# Substitutions in a minibinder against a Burkholderiales cupin

Target, a cupin type-2 domain-containing protein from Burkholderiales: MNVTRSHEGQTVQVLGDRVTIKLPSDQSTHGLSIVTVHVPPGSGTPCVTHAQEEEVYFVLEGELLMHTPTERHHLQAGDMVHLPPLTPHGYRNPGEQPACFLAWTVGGPMDRFFVKMAESVHELPRDLDRMQAVMAEHGVECVS

Starting 67-residue minibinder: GDDDDDDDDDAERRRRRFMRYYEAVARWELVNESYRNGDPDPNRVEFDEEEVRRIAEEYYQEWLRQQ

Computed backbone of the complex, before any changes:
Amino acid sequence: MNVTRSHEGQTVQVLGDRVTIKLPSDQSTHGLSIVTVHVPPGSGTPCVTHAQEEEVYFVLEGELLMHTPTERHHLQAGDMVHLPPLTPHGYRNPGEQPACFLAWTVGGPMDRFFVKMAESVHELPRDLDRMQAVMAEHGVECVS
Amino acid sequence: GDDDDDDDDDAERRRRRFMRYYEAVARWELVNESYRNGDPDPNRVEFDEEEVRRIAEEYYQEWLRQQ
């Protein structure tokens, strides 16, 4: 039995969001990774796809605006979104208060993707080539 | 680096990378505006593809002016 406290876990800065790794994929027999994502007001990511990863986001605090090319959904604390592989998705904190969500991932090491992003991408668009290389390595694509 | 003699190809590749990213950002901003404006169909998203490209081009041109 391994306990990770609320303030514990490797924390990295991925663009505007703070990502805390609660369960690294290499410490899970079946390749689960679990992170929390702290999203300041107005922060988030444009729409992307993941080639192999299946994800669940569960909102812990605040609100989150999710979107695909054809849908949008406002989530609040207690709401969940399930993202099969190749499902386009983007998110934003549309509110004026901090948001936080829990992300479960299987099928690929998303925690390692976040670490590589944090190590390689410090400023956009200066680091755009580095970001695209990390994304390609992990099967992540922007939906343009 | 070692391949600095193909400047036109590099500039075009850079422009395409930037435009792909900025089109994703343009869609992201348009979704937020639609949400804030109380779109009649709150769960549906549609894009004007010429508008997306125009916004992305404006982002790219703004970046160029800062270089």

The binder's first helix lay across the target's strands, with Trp28 against target Ser43 to Pro46, His67 and Arg92. Binder Phe18 and Tyr21 met a target helix around Leu128, while the binder loop containing Asn43 and Val45 paired backbones with target Arg72 and Thr70.

All structures and binding changes here were computed, not measured.

## Val31Asp/Asp39Tyr

Relative to the starting design, predicted binding deteriorated sharply. Binder Val31 had packed on target His67; Asp31 instead formed a salt bridge with target Arg72, which binder position 39 only grazed before and after. The charge pair was probably a poor exchange for nonpolar packing.

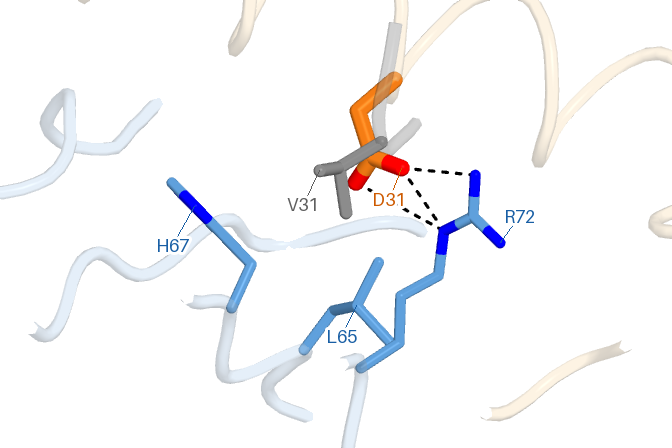
Val31Asp beside target Leu65, His67 and Arg72, with the old side chain gray, the new orange and target residues blue. Here and below, any dashes link polar atoms that lie close in one sampled model; the text goes by what most predictions agree on, which may be fewer bonds.

## Arg20Lys/Trp28Gln

This mutant was predicted to grip the target far less firmly. Gln28 kept a hydrogen bond to the target Thr45 backbone but lost the indole's contacts with target Ser43, Tyr91 and Arg92. Lys20 also gave up packing on target Ser144, although losing the broad ring seemed the likelier cause.

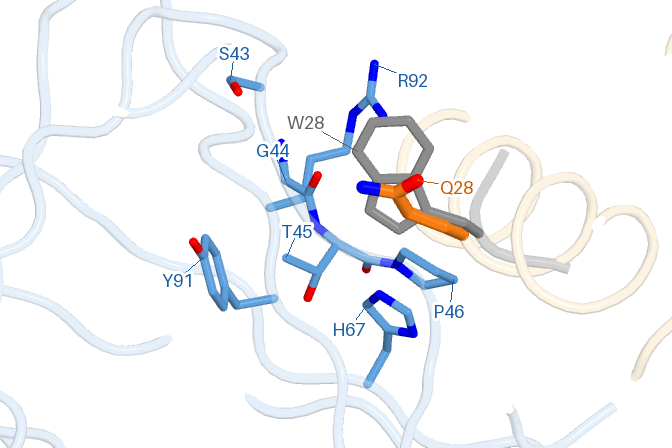
Trp28Gln among target Ser43 to Pro46, His67, Tyr91 and Arg92.

## Glu23Lys/Arg44Tyr

Swapping these in left an about equally good binder in the model. In a shifted pose, Lys23 lost contact with target Ser144, while Tyr44 packed on target Arg72 where the arginine had only brushed target Thr70. Loss and gain may have cancelled, and neither substitution was kept.

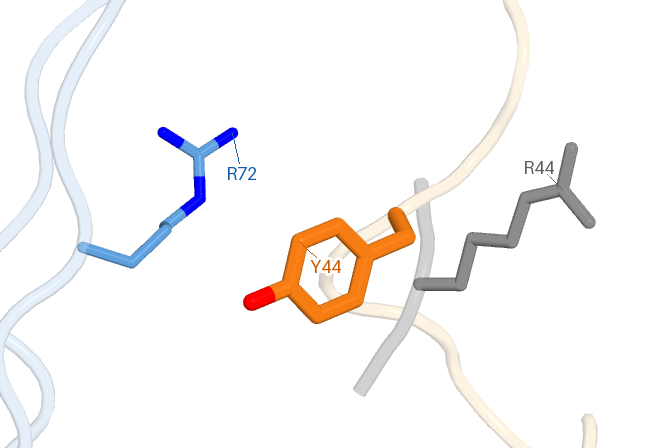
Arg44Tyr near target Arg72, with the old binder laid onto the new pose.

## Tyr22Thr/Val45Trp

The binder bearing this pair was predicted to stick much worse. Val45 had packed along target Pro69 to Arg72 and paired backbones with target Thr70; Trp45 made no lasting contact, and the pose moved. Binder position 22 was peripheral either way, suggesting that the indole was too bulky.

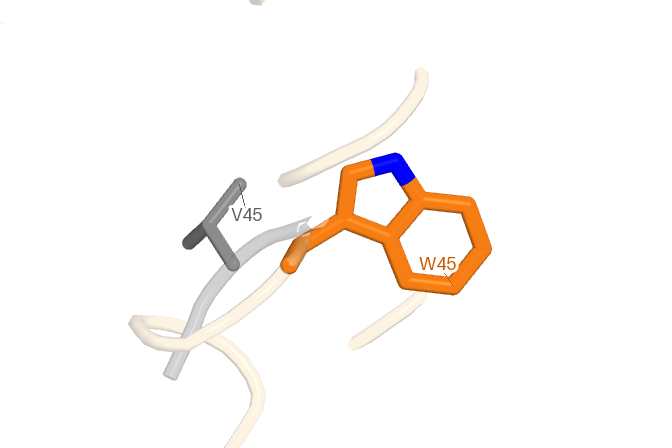
Val45Trp, with the old binder overlaid on the new pose.

## Asn32Ser/Ser34Gln

Under these substitutions, computed binding was essentially unaffected. Ser32 kept packing on target Arg92 and added a hydrogen bond to it, while Gln34 lost serine's bonds to target Arg72. After this apparently even trade, the starting design remained the current lead.

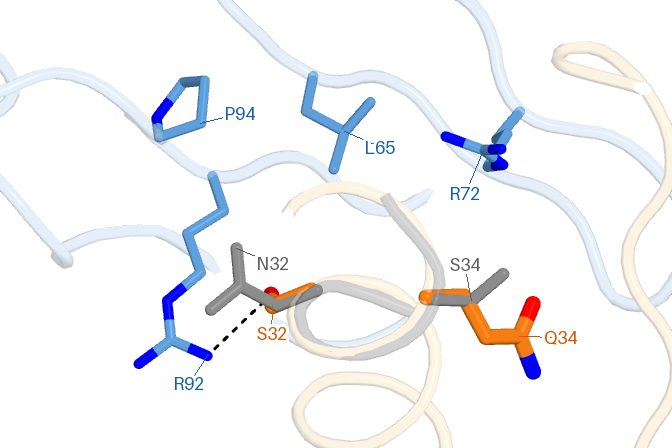
Asn32Ser/Ser34Gln with target Leu65, Arg72, Arg92 and Pro94.

## Tyr21Phe/Trp63Tyr

Following this change, the target was predicted to be bound about as well as before. Phe21 retained target Leu128 and Met131 and added Gln132 and Cys142, while binder position 63 moved from target Pro125 to Asp129. The pose shifted and binder Phe18 left target Leu128, perhaps offsetting the gains. Neither substitution was kept.

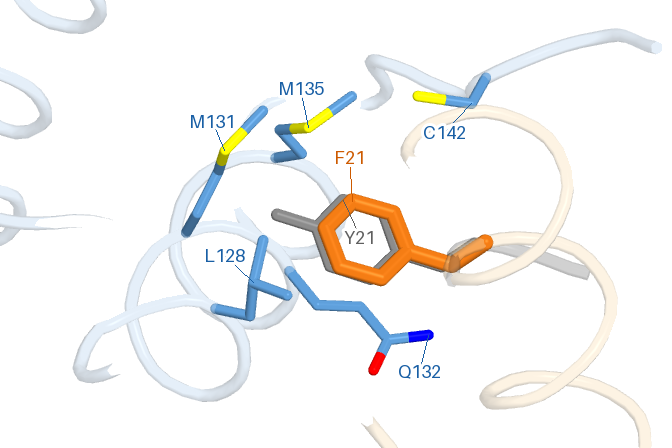
Tyr21Phe near target Leu128, Met131, Gln132 and Cys142, with the old binder laid onto the new pose.

## Pro42Ser/Val45Ile

Predicted binding improved, and this mutant became the current lead. Ser42 kept the backbone hydrogen bond to target Arg72. Ile45 preserved the pairing with target Thr70 and most of valine's packing, except on target Pro69. Binder Tyr35 and Asp39 also gained contacts with target Arg72, so the loop may have seated better, though neither substitution was tested alone.

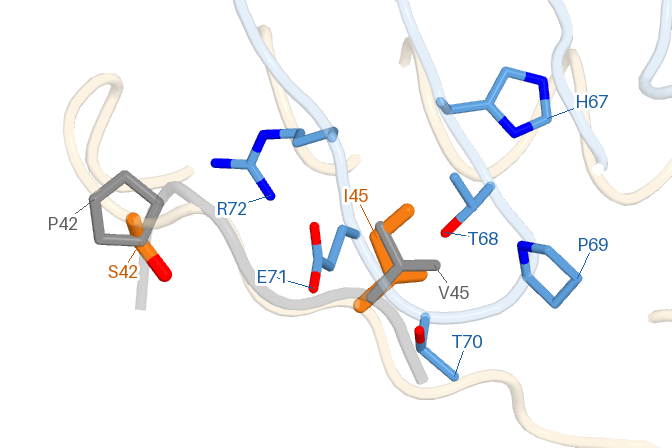
Pro42Ser/Val45Ile along target His67 to Arg72.

## Glu29Ser/Tyr35Arg

This pair yielded a far looser modelled grip than the current lead's. Binder Glu29 had formed a salt bridge with target Arg92, and Tyr35 had covered target Leu65, Arg72, His74 and Pro94. Neither replacement held a contact. Making the binder more positive beside target arginines probably compounded the lost packing.

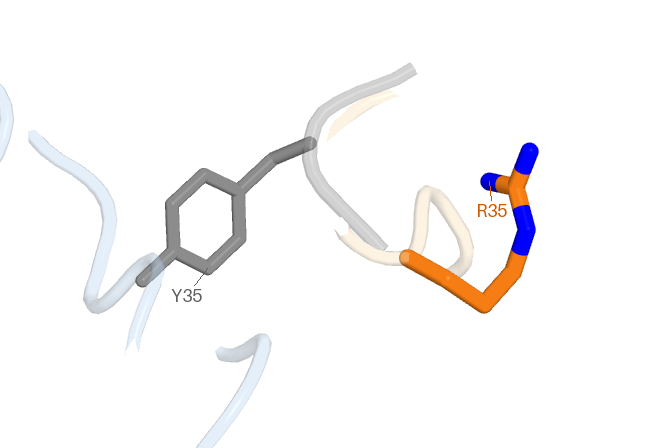
Tyr35Arg, with the old binder superimposed on the new pose.

## Tyr22Ser/Ile45Tyr

Introducing these left a much weaker predicted binder. Tyr45 found hydrogen bonds to target His67 and Thr68 but lost isoleucine's backbone pairing with target Thr70, while binder position 22 stayed marginal. As with tryptophan, a large ring seemed incompatible with that pairing, although both mutants also replaced Tyr22.

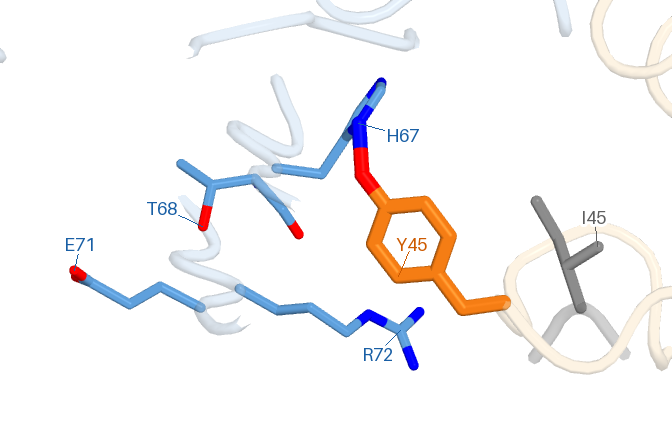
Ile45Tyr near target His67, Thr68, Glu71 and Arg72, with the old binder laid onto the new pose.

## Arg20Gln/Val31Leu

In the model, this mutant stuck far worse than the current lead. Leu31 kept target His67 but traded target Arg72 for Leu65, and binder position 20 moved from target Ser144 to Cys142. These modest exchanges did not clearly explain so large a drop.

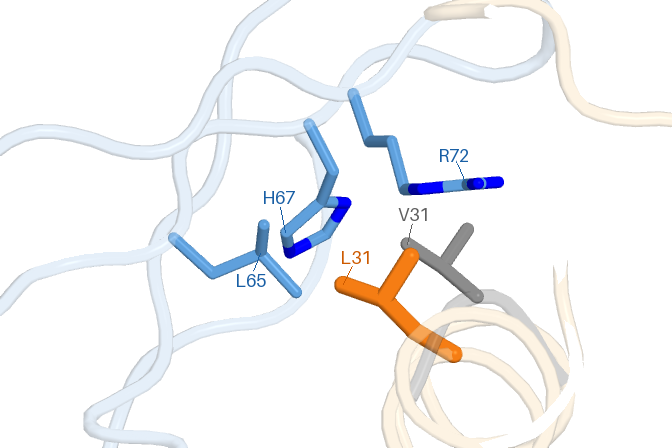
Val31Leu with target Leu65, His67 and Arg72.

## Phe18Leu/Asn32Leu

With these substitutions, predicted binding was better, and both joined the current lead. Leu18 held target Leu128 and added Gln132; Leu32 held target Arg92 and added Pro94. Leucine plausibly suited the proline ring and the arginine's aliphatic stem better than asparagine had, but either substitution could have supplied the gain.

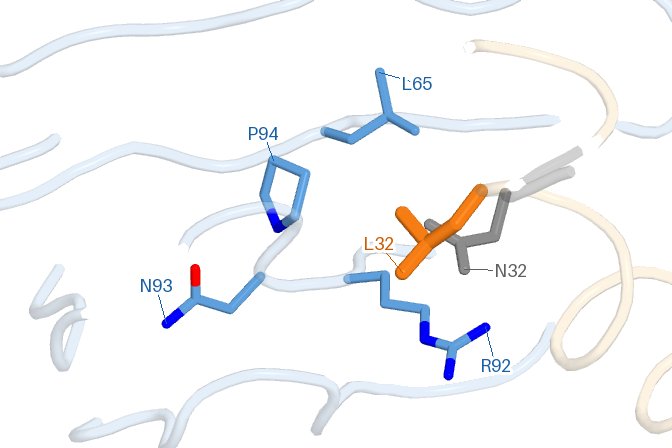
Asn32Leu against target Leu65, Arg92, Asn93 and Pro94.

## Tyr21Phe/Phe47Leu

After this change, the target was predicted to be bound far worse than by the current lead. Leu47 lost the ring's packing on target Pro69, and the pose shifted, with Phe21 adding target Gln132 and Met135. Since Tyr21Phe had been tolerated in an earlier pair, suspicion fell on Phe47Leu.

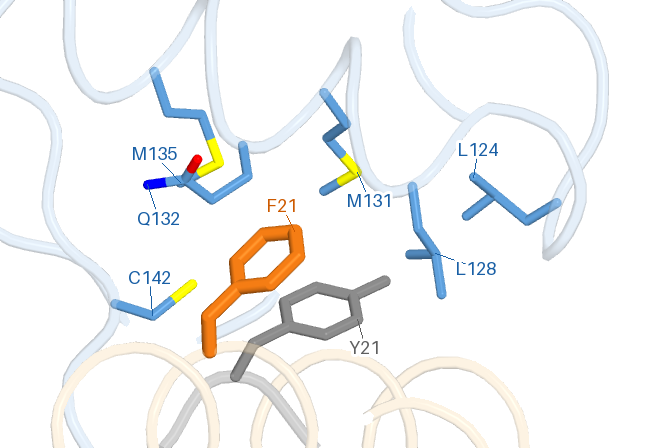
Tyr21Phe among target Leu128, Met131, Gln132, Met135 and Cys142.

## Arg27Val/Trp28Gln

Computed binding fell steeply. Binder Arg27 had packed on target Pro69 and hydrogen-bonded to the target Ser144 backbone; the short valine reached neither. Gln28 bonded to the target Thr45 backbone but packed only on target Pro46. Both losses probably mattered.

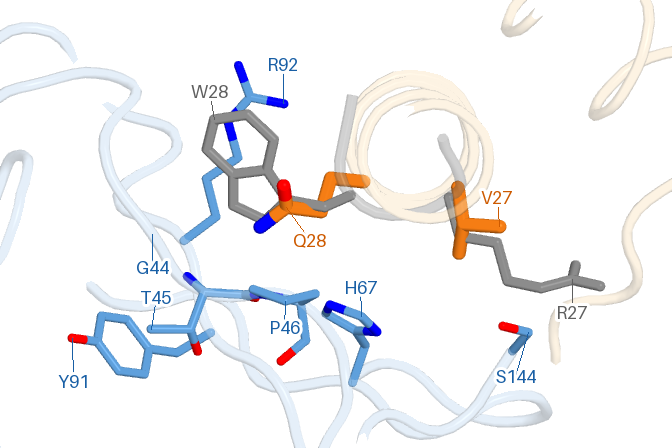
Arg27Val/Trp28Gln with target Gly44 to Pro46, His67, Arg92 and Ser144.

## Trp28Ser/Ile45Val

This mutant was expected to grip less firmly than the current lead. Ser28 replaced the indole's packing with hydrogen bonds to target Thr45, His67 and Arg92. Val45 made the same contacts as isoleucine, pointing to the missing ring, although the reversion may also have cost something.

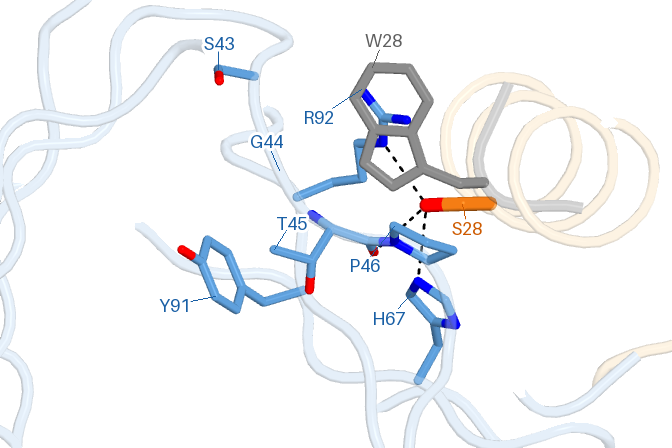
Trp28Ser beside target Ser43 to Pro46, His67, Tyr91 and Arg92.

## Trp28Ser/Trp63Tyr

Swapping in this pair left a weaker binder in the prediction. Tyr63 kept target Leu128, adding packing on target Pro125 and a hydrogen bond to target Asp129. Ser28 made the same polar contacts as in the previous mutant, which again seemed unable to replace a broad aromatic surface.

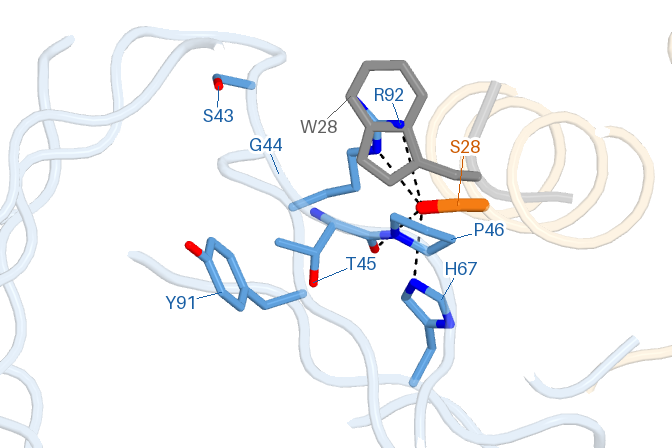
Trp28Ser with target Thr45, Pro46, His67, Arg92 and their neighbors.

## Glu23Asp/Val31Ile

The binder carrying these was predicted to stick much worse. The shorter Asp23 lost glutamate's hydrogen bond and packing with target Ser144. Ile31 packed only on target His67, whereas valine had also met target Leu65 and Arg92. Both substitutions were conservative, suggesting that exact length mattered at one or both positions.

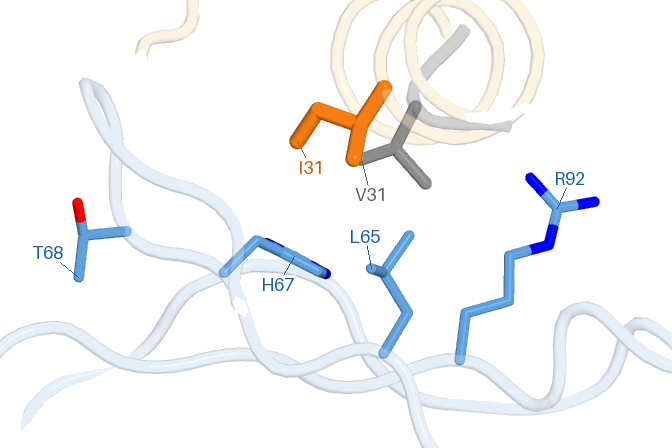
Val31Ile near target Leu65, His67, Thr68 and Arg92.

## Arg14Val/Asp39Glu

Under this pair, modelled binding was far worse. Val14 lost the arginine's salt bridge with target Asp129, while Glu39 kept the backbone hydrogen bond to target Arg72. The missing charge pair was the simplest explanation, though the longer binder Glu39 could not be excluded.

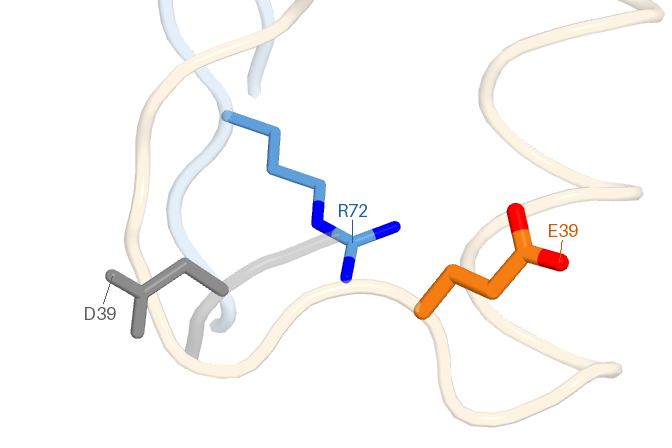
Asp39Glu near target Arg72, with the old binder laid onto the new pose.

## What this target wants from a binder

The best design carried Phe18Leu/Asn32Leu/Pro42Ser/Val45Ile and was predicted to bind far better than the start, with a confidently modelled interface.

Final sequence: GDDDDDDDDDAERRRRRLMRYYEAVARWELVLESYRNGDPDSNRIEFDEEEVRRIAEEYYQEWLRQQ

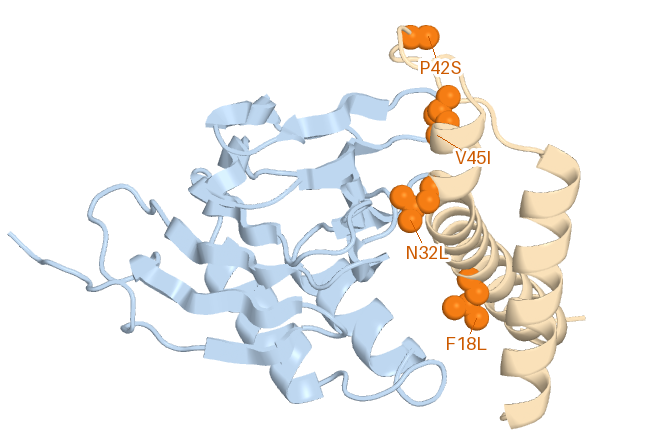
The final complex, with the target pale blue, the binder pale orange and side chains that differ from the start as orange spheres.

On the binder's first helix, the predictions favored a mostly nonpolar face against the target's strands: a broad aromatic at Trp28, compact Val31, aliphatic Leu32 and aromatic Tyr35. Leu18 and an aromatic at 21 covered the region around target Leu128. Long charged side chains lined the edges, with binder Arg14 reaching target Asp129, and binder Glu23 and Arg27 reaching target Ser144.

In the binder's loop, they favored backbone pairing with target Thr70 and Arg72, a beta-branched Ile45 together with Ser42, and Phe47 against target Pro69.

They disfavored smaller polar residues at binder position 28, large rings at 45, every replacement tried at 31, and a more positive surface facing target Arg72 and Arg92. Because all substitutions came in pairs, these preferences remain inferences, best supported where several mutants agreed.